Researcher: The target is a phage tail assembly protein from Psychromonas, possibly a single domain of it.

Target sequence: MVNKITKKVELIKPIDVEEGEPIKSVELREPRAGEMRGLSFTNIMQLDVDTMTVLIPRISDLTERQMLNLSPVNMTPLFTGVVGFFVHIDSPSE

Starting nanobody, numbered sequentially like the target: QVQLQESGGGLVQPGGSLRLSCAASGTIFSNHFRGWYRQAPGKERELVASITRAGFTDYAESVEGRFTISRDNVKNTLYLQMNSLKPEDTAMYYCRDFRTDSWGQGTQVTVSS

Modeller: All structures here are predictions, and the binding outcomes are computed from their interfaces rather than measured.

Researcher: What does F33R/T57I do to the nanobody?

Modeller: The predicted effect is strongly negative, and the variant has no reliable placement. In the baseline, F33 in CDR1 lies against target E27, R29, S60 and D61, with a backbone hydrogen bond to D61. T57 in CDR2 only grazes target R29. Arginine may be a poor substitute for a flat ring beside R29's positive charge, though either change could be responsible.

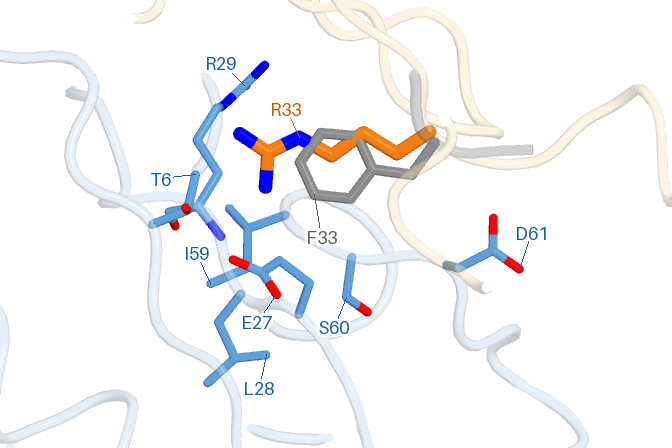
F33R (old side chain gray, new orange) laid onto the earlier pose, with target E27, R29, S60 and D61 in blue. Dashes in these pictures mark polar contacts in a single prediction; the text counts only contacts that most of the models share.

Researcher: And T27R/F98N?

Modeller: The modelled interaction gets much weaker, with no dependable pose. Binder T27 in CDR1 has no steady contact to lose, while F98 in CDR3 rests on target strand residues T6 and E27. A small, polar asparagine probably cannot cover that surface.

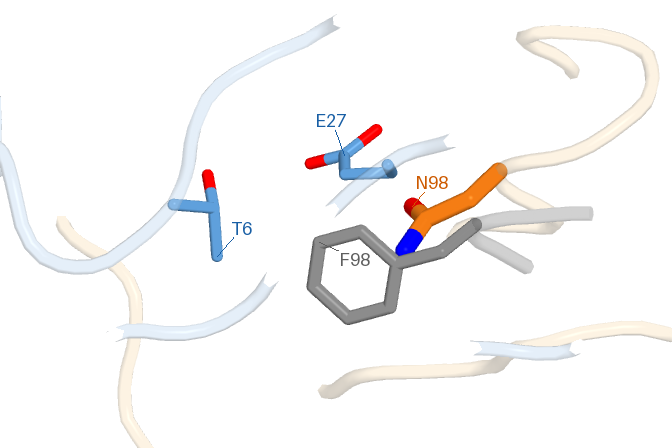
F98N with target T6 and E27.

Researcher: What about F33A/T52V?

Modeller: It underperforms in silico, and its placement is uncertain. Alanine removes the F33 ring. In the baseline, T52 in CDR2 sits against target R58 and I59 and hydrogen-bonds to the R58 backbone. Valine has threonine's shape without its hydroxyl, so both losses could matter.

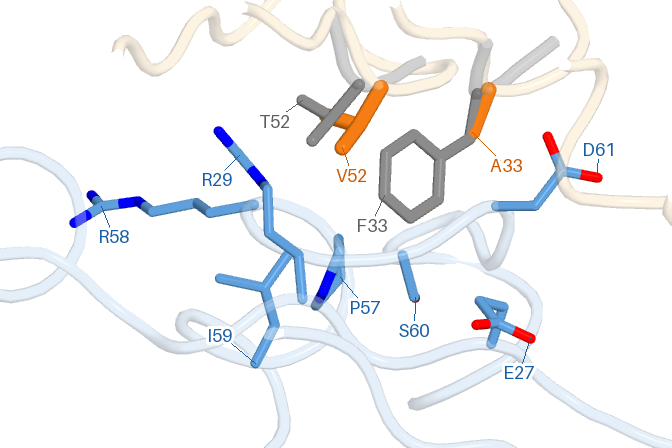
F33A/T52V with target E27, R29, R58, I59 and D61.

Researcher: How does F56N/R99Q fare?

Modeller: It is far less likely to bind, by the model, which finds no convincing pose. Baseline F56 in CDR2 leans on target helix residues E35 and R58 and makes a backbone hydrogen bond to R29. R99 in CDR3 lies along target I23 and forms a salt bridge with D61. The amides supply neither the ring nor the charge.

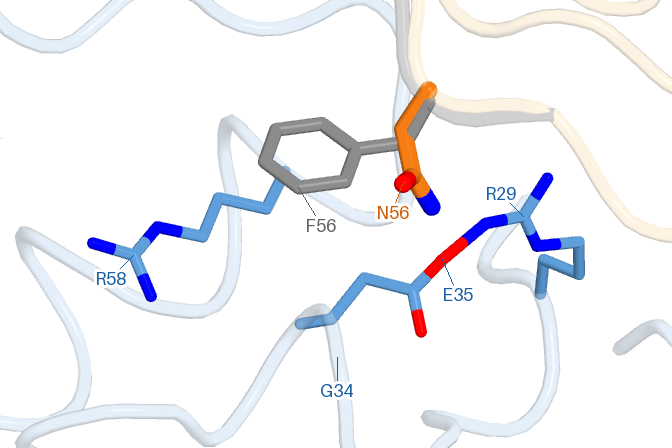
F56N laid onto the earlier pose, with target R29, E35 and R58.

Researcher: Next is N31D/Y59R.

Modeller: The prediction is essentially unchanged, so the baseline stays. Binder position 31 in CDR1 skims target D61 either way, and position 59 in CDR2 trades a faint touch on target K4 for one on target R32. Binder S50 gains a backbone hydrogen bond to target R29, without evident benefit.

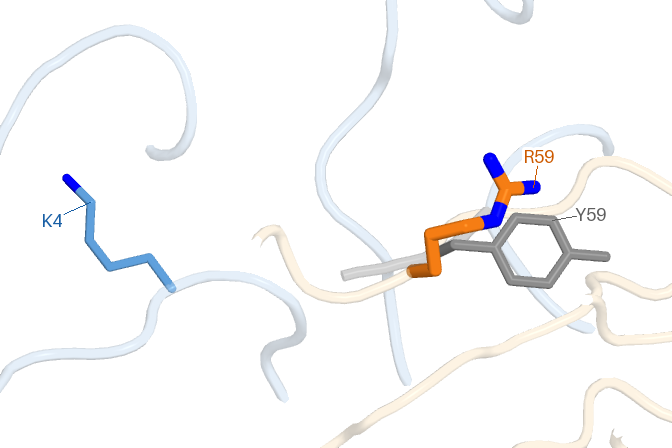
Y59R with target K4.

Researcher: What happens with H32R/D58G?

Modeller: The predicted effect is positive, and this becomes the baseline. Binder position 32 in CDR1 hardly meets target D61 before or after. D58 in CDR2 lies against target K4, R29 and R32, whereas glycine only brushes the arginines. Backbone hydrogen bonds appear from binder S50, R53 and A54 to target R29, S60 and P57 respectively, although binder D101 loses its salt bridge to target K8. Removing a side chain may let CDR2 settle better, but the two changes are not separated.

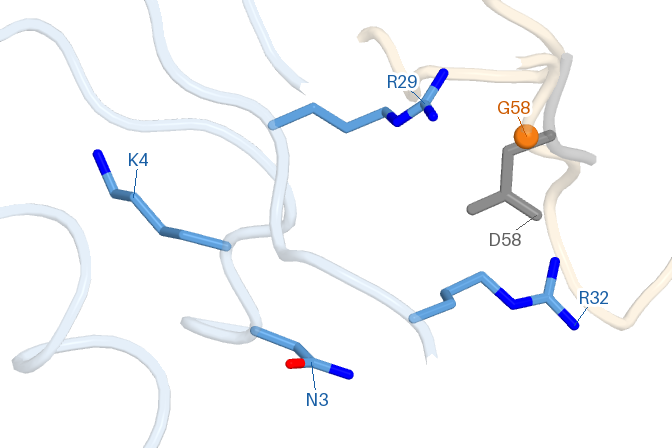
D58G with target K4, R29 and R32.

Researcher: From there, F33W/G58D?

Modeller: That is predicted to weaken binding sharply, leaving no trustworthy pose. The starting design docks with aspartate at binder position 58, so suspicion falls more on tryptophan. It may be too large for the space F33 fills by target E27, S60 and D61.

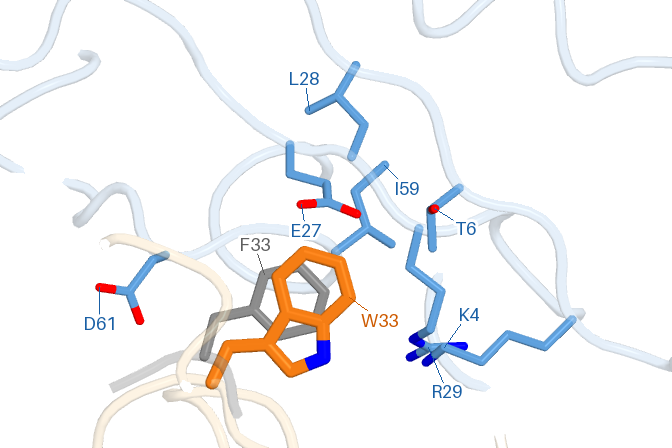
F33W with target E27, R29, I59 and D61.

Researcher: How about T27R/R99Y?

Modeller: It underperforms badly in silico. Binder position 27, which now touches target E19, gains a salt bridge there. Tyrosine at 99 still covers target I23 and D61 but cannot pair with D61's charge. Binder R53 also loses its salt bridge to D61, and the backbone bonds of S50 and R53 go. I infer that charge pairing at D61 is worth more than at E19.

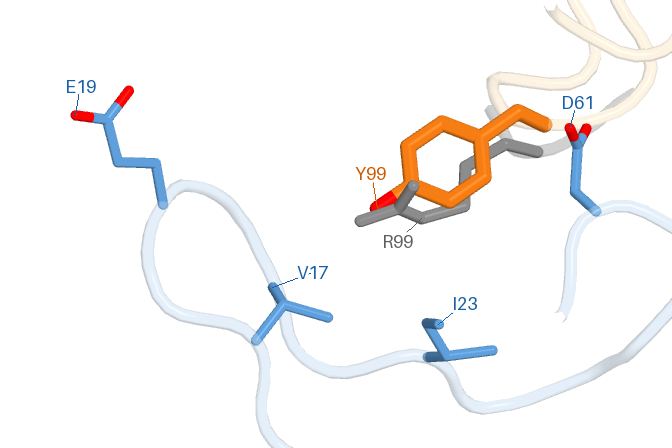
R99Y with target I23 and D61.

Researcher: What does I51W/T52E give?

Modeller: A much weaker modelled interaction, without a settled pose. Binder I51 only grazes target R29, but tryptophan's bulk could distort CDR2. Glutamate at 52 replaces the short hydroxyl side chain bonded to the target R58 backbone with a longer, charged one that probably fits poorly.

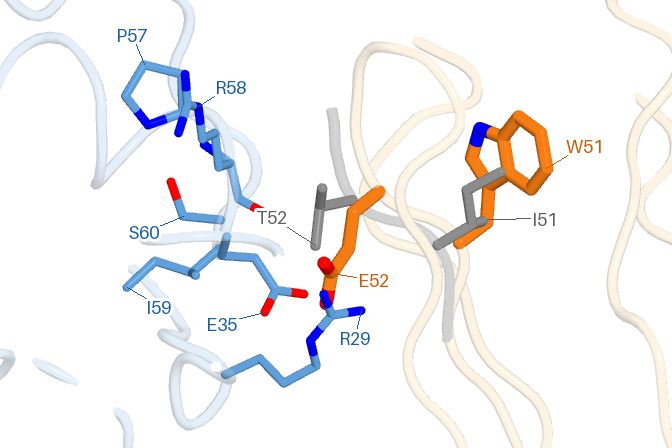
I51W/T52E laid onto the earlier pose, with target R29, R58 and I59.

Researcher: And N31D/D101E?

Modeller: This pair is predicted to strengthen binding and is carried forward. Binder position 31 still only skims target D61. In CDR3, D101 has no steady contact, whereas the longer glutamate reaches target K8 for a salt bridge, despite sitting near the like-charged E27. Binder A54 gains packing against target P57, while F33 loses it with E27. The extra reach is a plausible explanation, though neither change is tested alone.

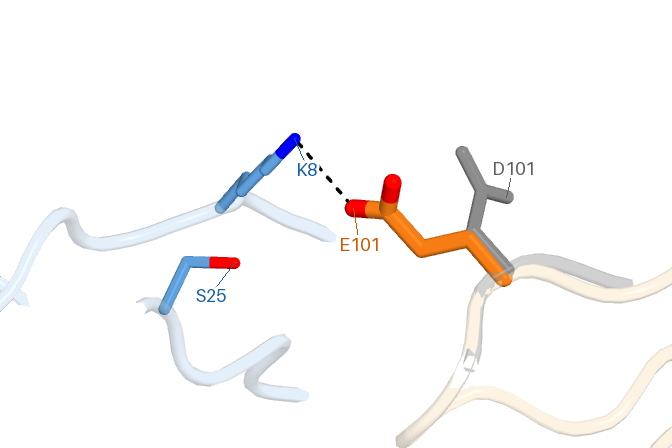
D101E with target K8 and S25.

Researcher: What comes of F33H/A54E?

Modeller: The predicted effect is heavily negative, and no pose is reliable. Histidine is smaller and more polar than the phenylalanine against target S60 and D61. Binder A54 nestles against target P57 and R58, backbone bonded to P57's backbone, and that close approach may leave little room for glutamate.

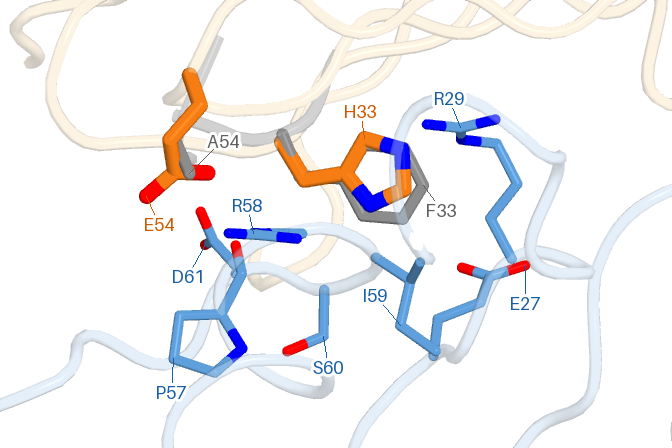
F33H/A54E with target P57, R58, S60 and D61.

Researcher: Then I28R/Y59D?

Modeller: By the model, it is much less likely to bind. Yet both new side chains form salt bridges: binder position 28 in CDR1 with target E19, which isoleucine simply rests against, and position 59 with target R32, previously just grazed. Position 59 adds a backbone bond there, and F33 gains packing. However, the backbone bonds of binder S50 and A54 disappear, as does R53's salt bridge to target D61. The new pairs may pull CDR2 out of register.

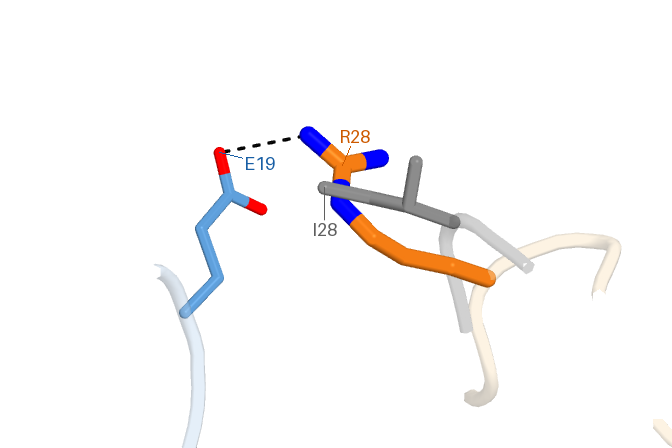
I28R with target E19.

Researcher: What about I28L/A54Y?

Modeller: The modelled interaction weakens greatly, and the placement becomes uncertain. Leucine is a mild replacement for the isoleucine on target E19. Tyrosine is the likelier cause, bringing a large ring to where alanine fits closely against target P57 and R58.

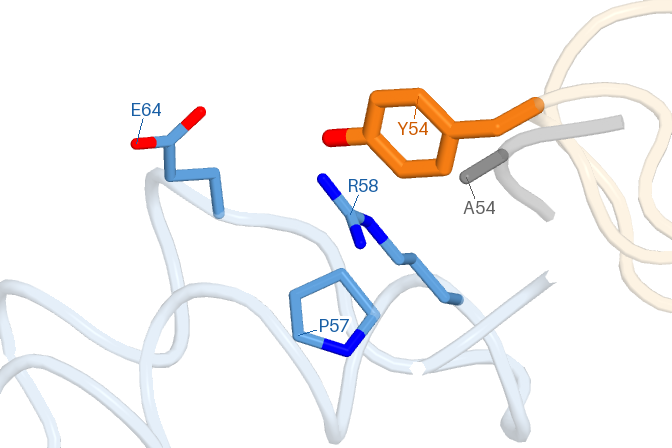
A54Y with target P57 and R58.

Researcher: How does R32Y/F33L compare?

Modeller: It underperforms by a wide margin in silico, with no credible pose. In this baseline, binder R32 forms a salt bridge with target D61, which tyrosine cannot do. Leucine keeps position 33 hydrophobic but lacks the flat face that meets target S60 and D61. Either loss could contribute.

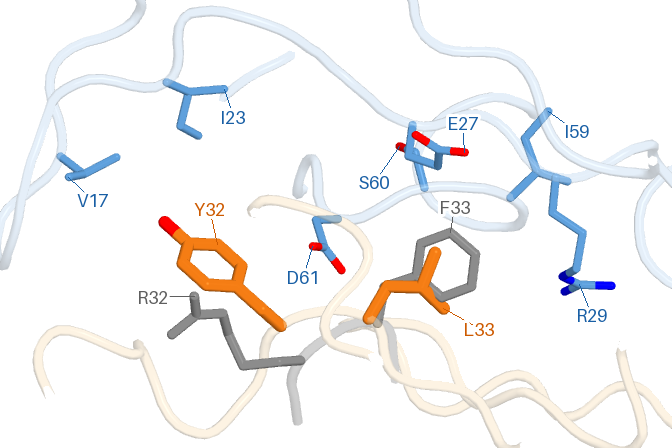
R32Y/F33L with target I59, S60 and D61.

Researcher: And F29D by itself?

Modeller: The modelled interaction gets stronger, making this the new baseline. Binder F29 in CDR1 has no steady target contact, and aspartate only brushes target E19, another acid. Binder E101 loses its packing on target K8 but keeps the salt bridge. The gain belongs to this change, yet the contacts don't explain it.

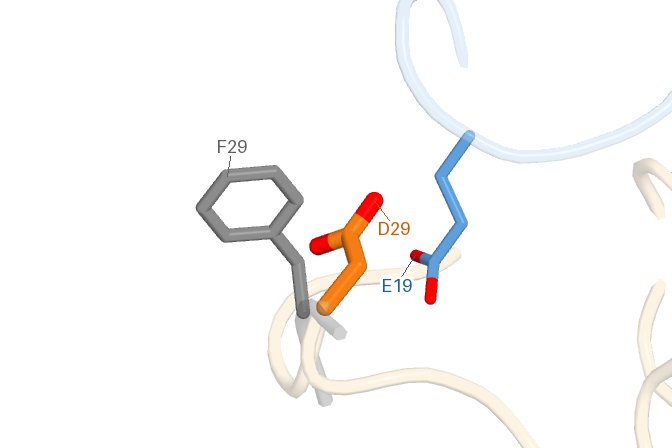
F29D with target E19.

Researcher: What does D29K/R53T do?

Modeller: It is predicted to weaken binding considerably. Lysine at binder position 29 finds no steady partner. Baseline R53 stretches over target D61, L62 and T63, forms a salt bridge with D61 and hydrogen-bonds to the S60 and D61 backbone. Threonine retains only packing and a hydrogen bond at D61. Lost reach and charge probably matter, though removing the favored D29 may contribute.

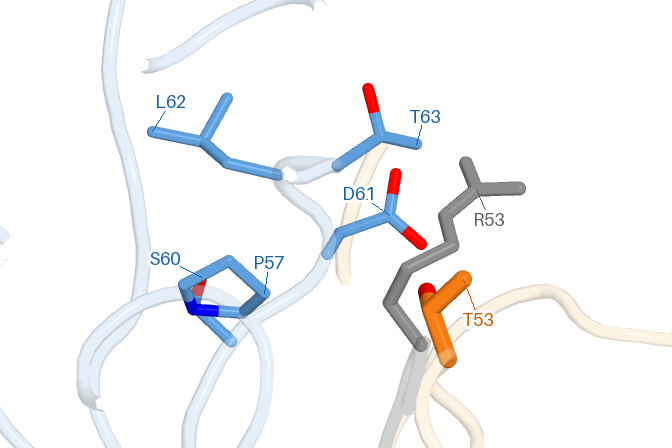
R53T with target S60, D61, L62 and T63.

Researcher: And T57L/E101D?

Modeller: The predicted effect is neutral, and the baseline stands. Binder position 57 grazes target R29 and E35 either way. Aspartate at 101 loses the salt bridge to target K8, while F33 regains contact with target E27. That cautions against treating the K8 bridge as essential.

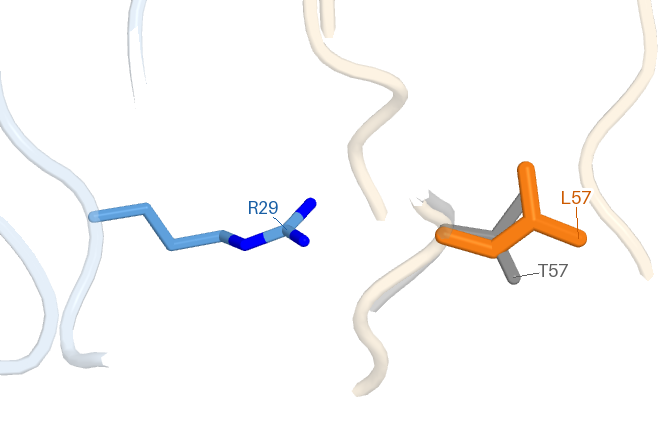
T57L with target R29.

Researcher: Which design is best overall?

Modeller: The one carrying F29D/N31D/H32R/D58G/D101E. It far outperforms the start in silico and has a confidently predicted interface.

Its sequence: QVQLQESGGGLVQPGGSLRLSCAASGTIDSDRFRGWYRQAPGKERELVASITRAGFTGYAESVEGRFTISRDNVKNTLYLQMNSLKPEDTAMYYCRDFRTESWGQGTQVTVSS

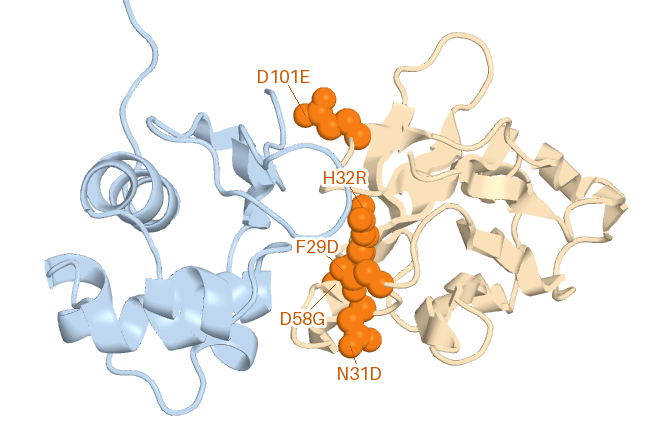
The final complex, with the target pale blue, the binder pale orange and the side chains that differ from the start as orange spheres.

Researcher: What does this target want from a binder?

Modeller: The predictions favor a close fit along target P57 to T63, with binder arginines R53 and R99 pairing with D61 and phenylalanine at 33 beside it. In CDR2, they favor a small hydroxyl at 52, alanine at 54 and an aromatic ring at 56, with S50 bonding to target R29. In CDR3, R96 and F98 supply charge and packing at target E27. The best design also has glycine at 58, aspartate at 29 and a seemingly optional glutamate at 101.

They disfavor replacing F33, crowding 52 or 54, removing those arginines, and gaining salt bridges to target E19 or R32 at the expense of CDR2's backbone bonds. Most of these preferences come from paired changes, so each position's share remains an inference.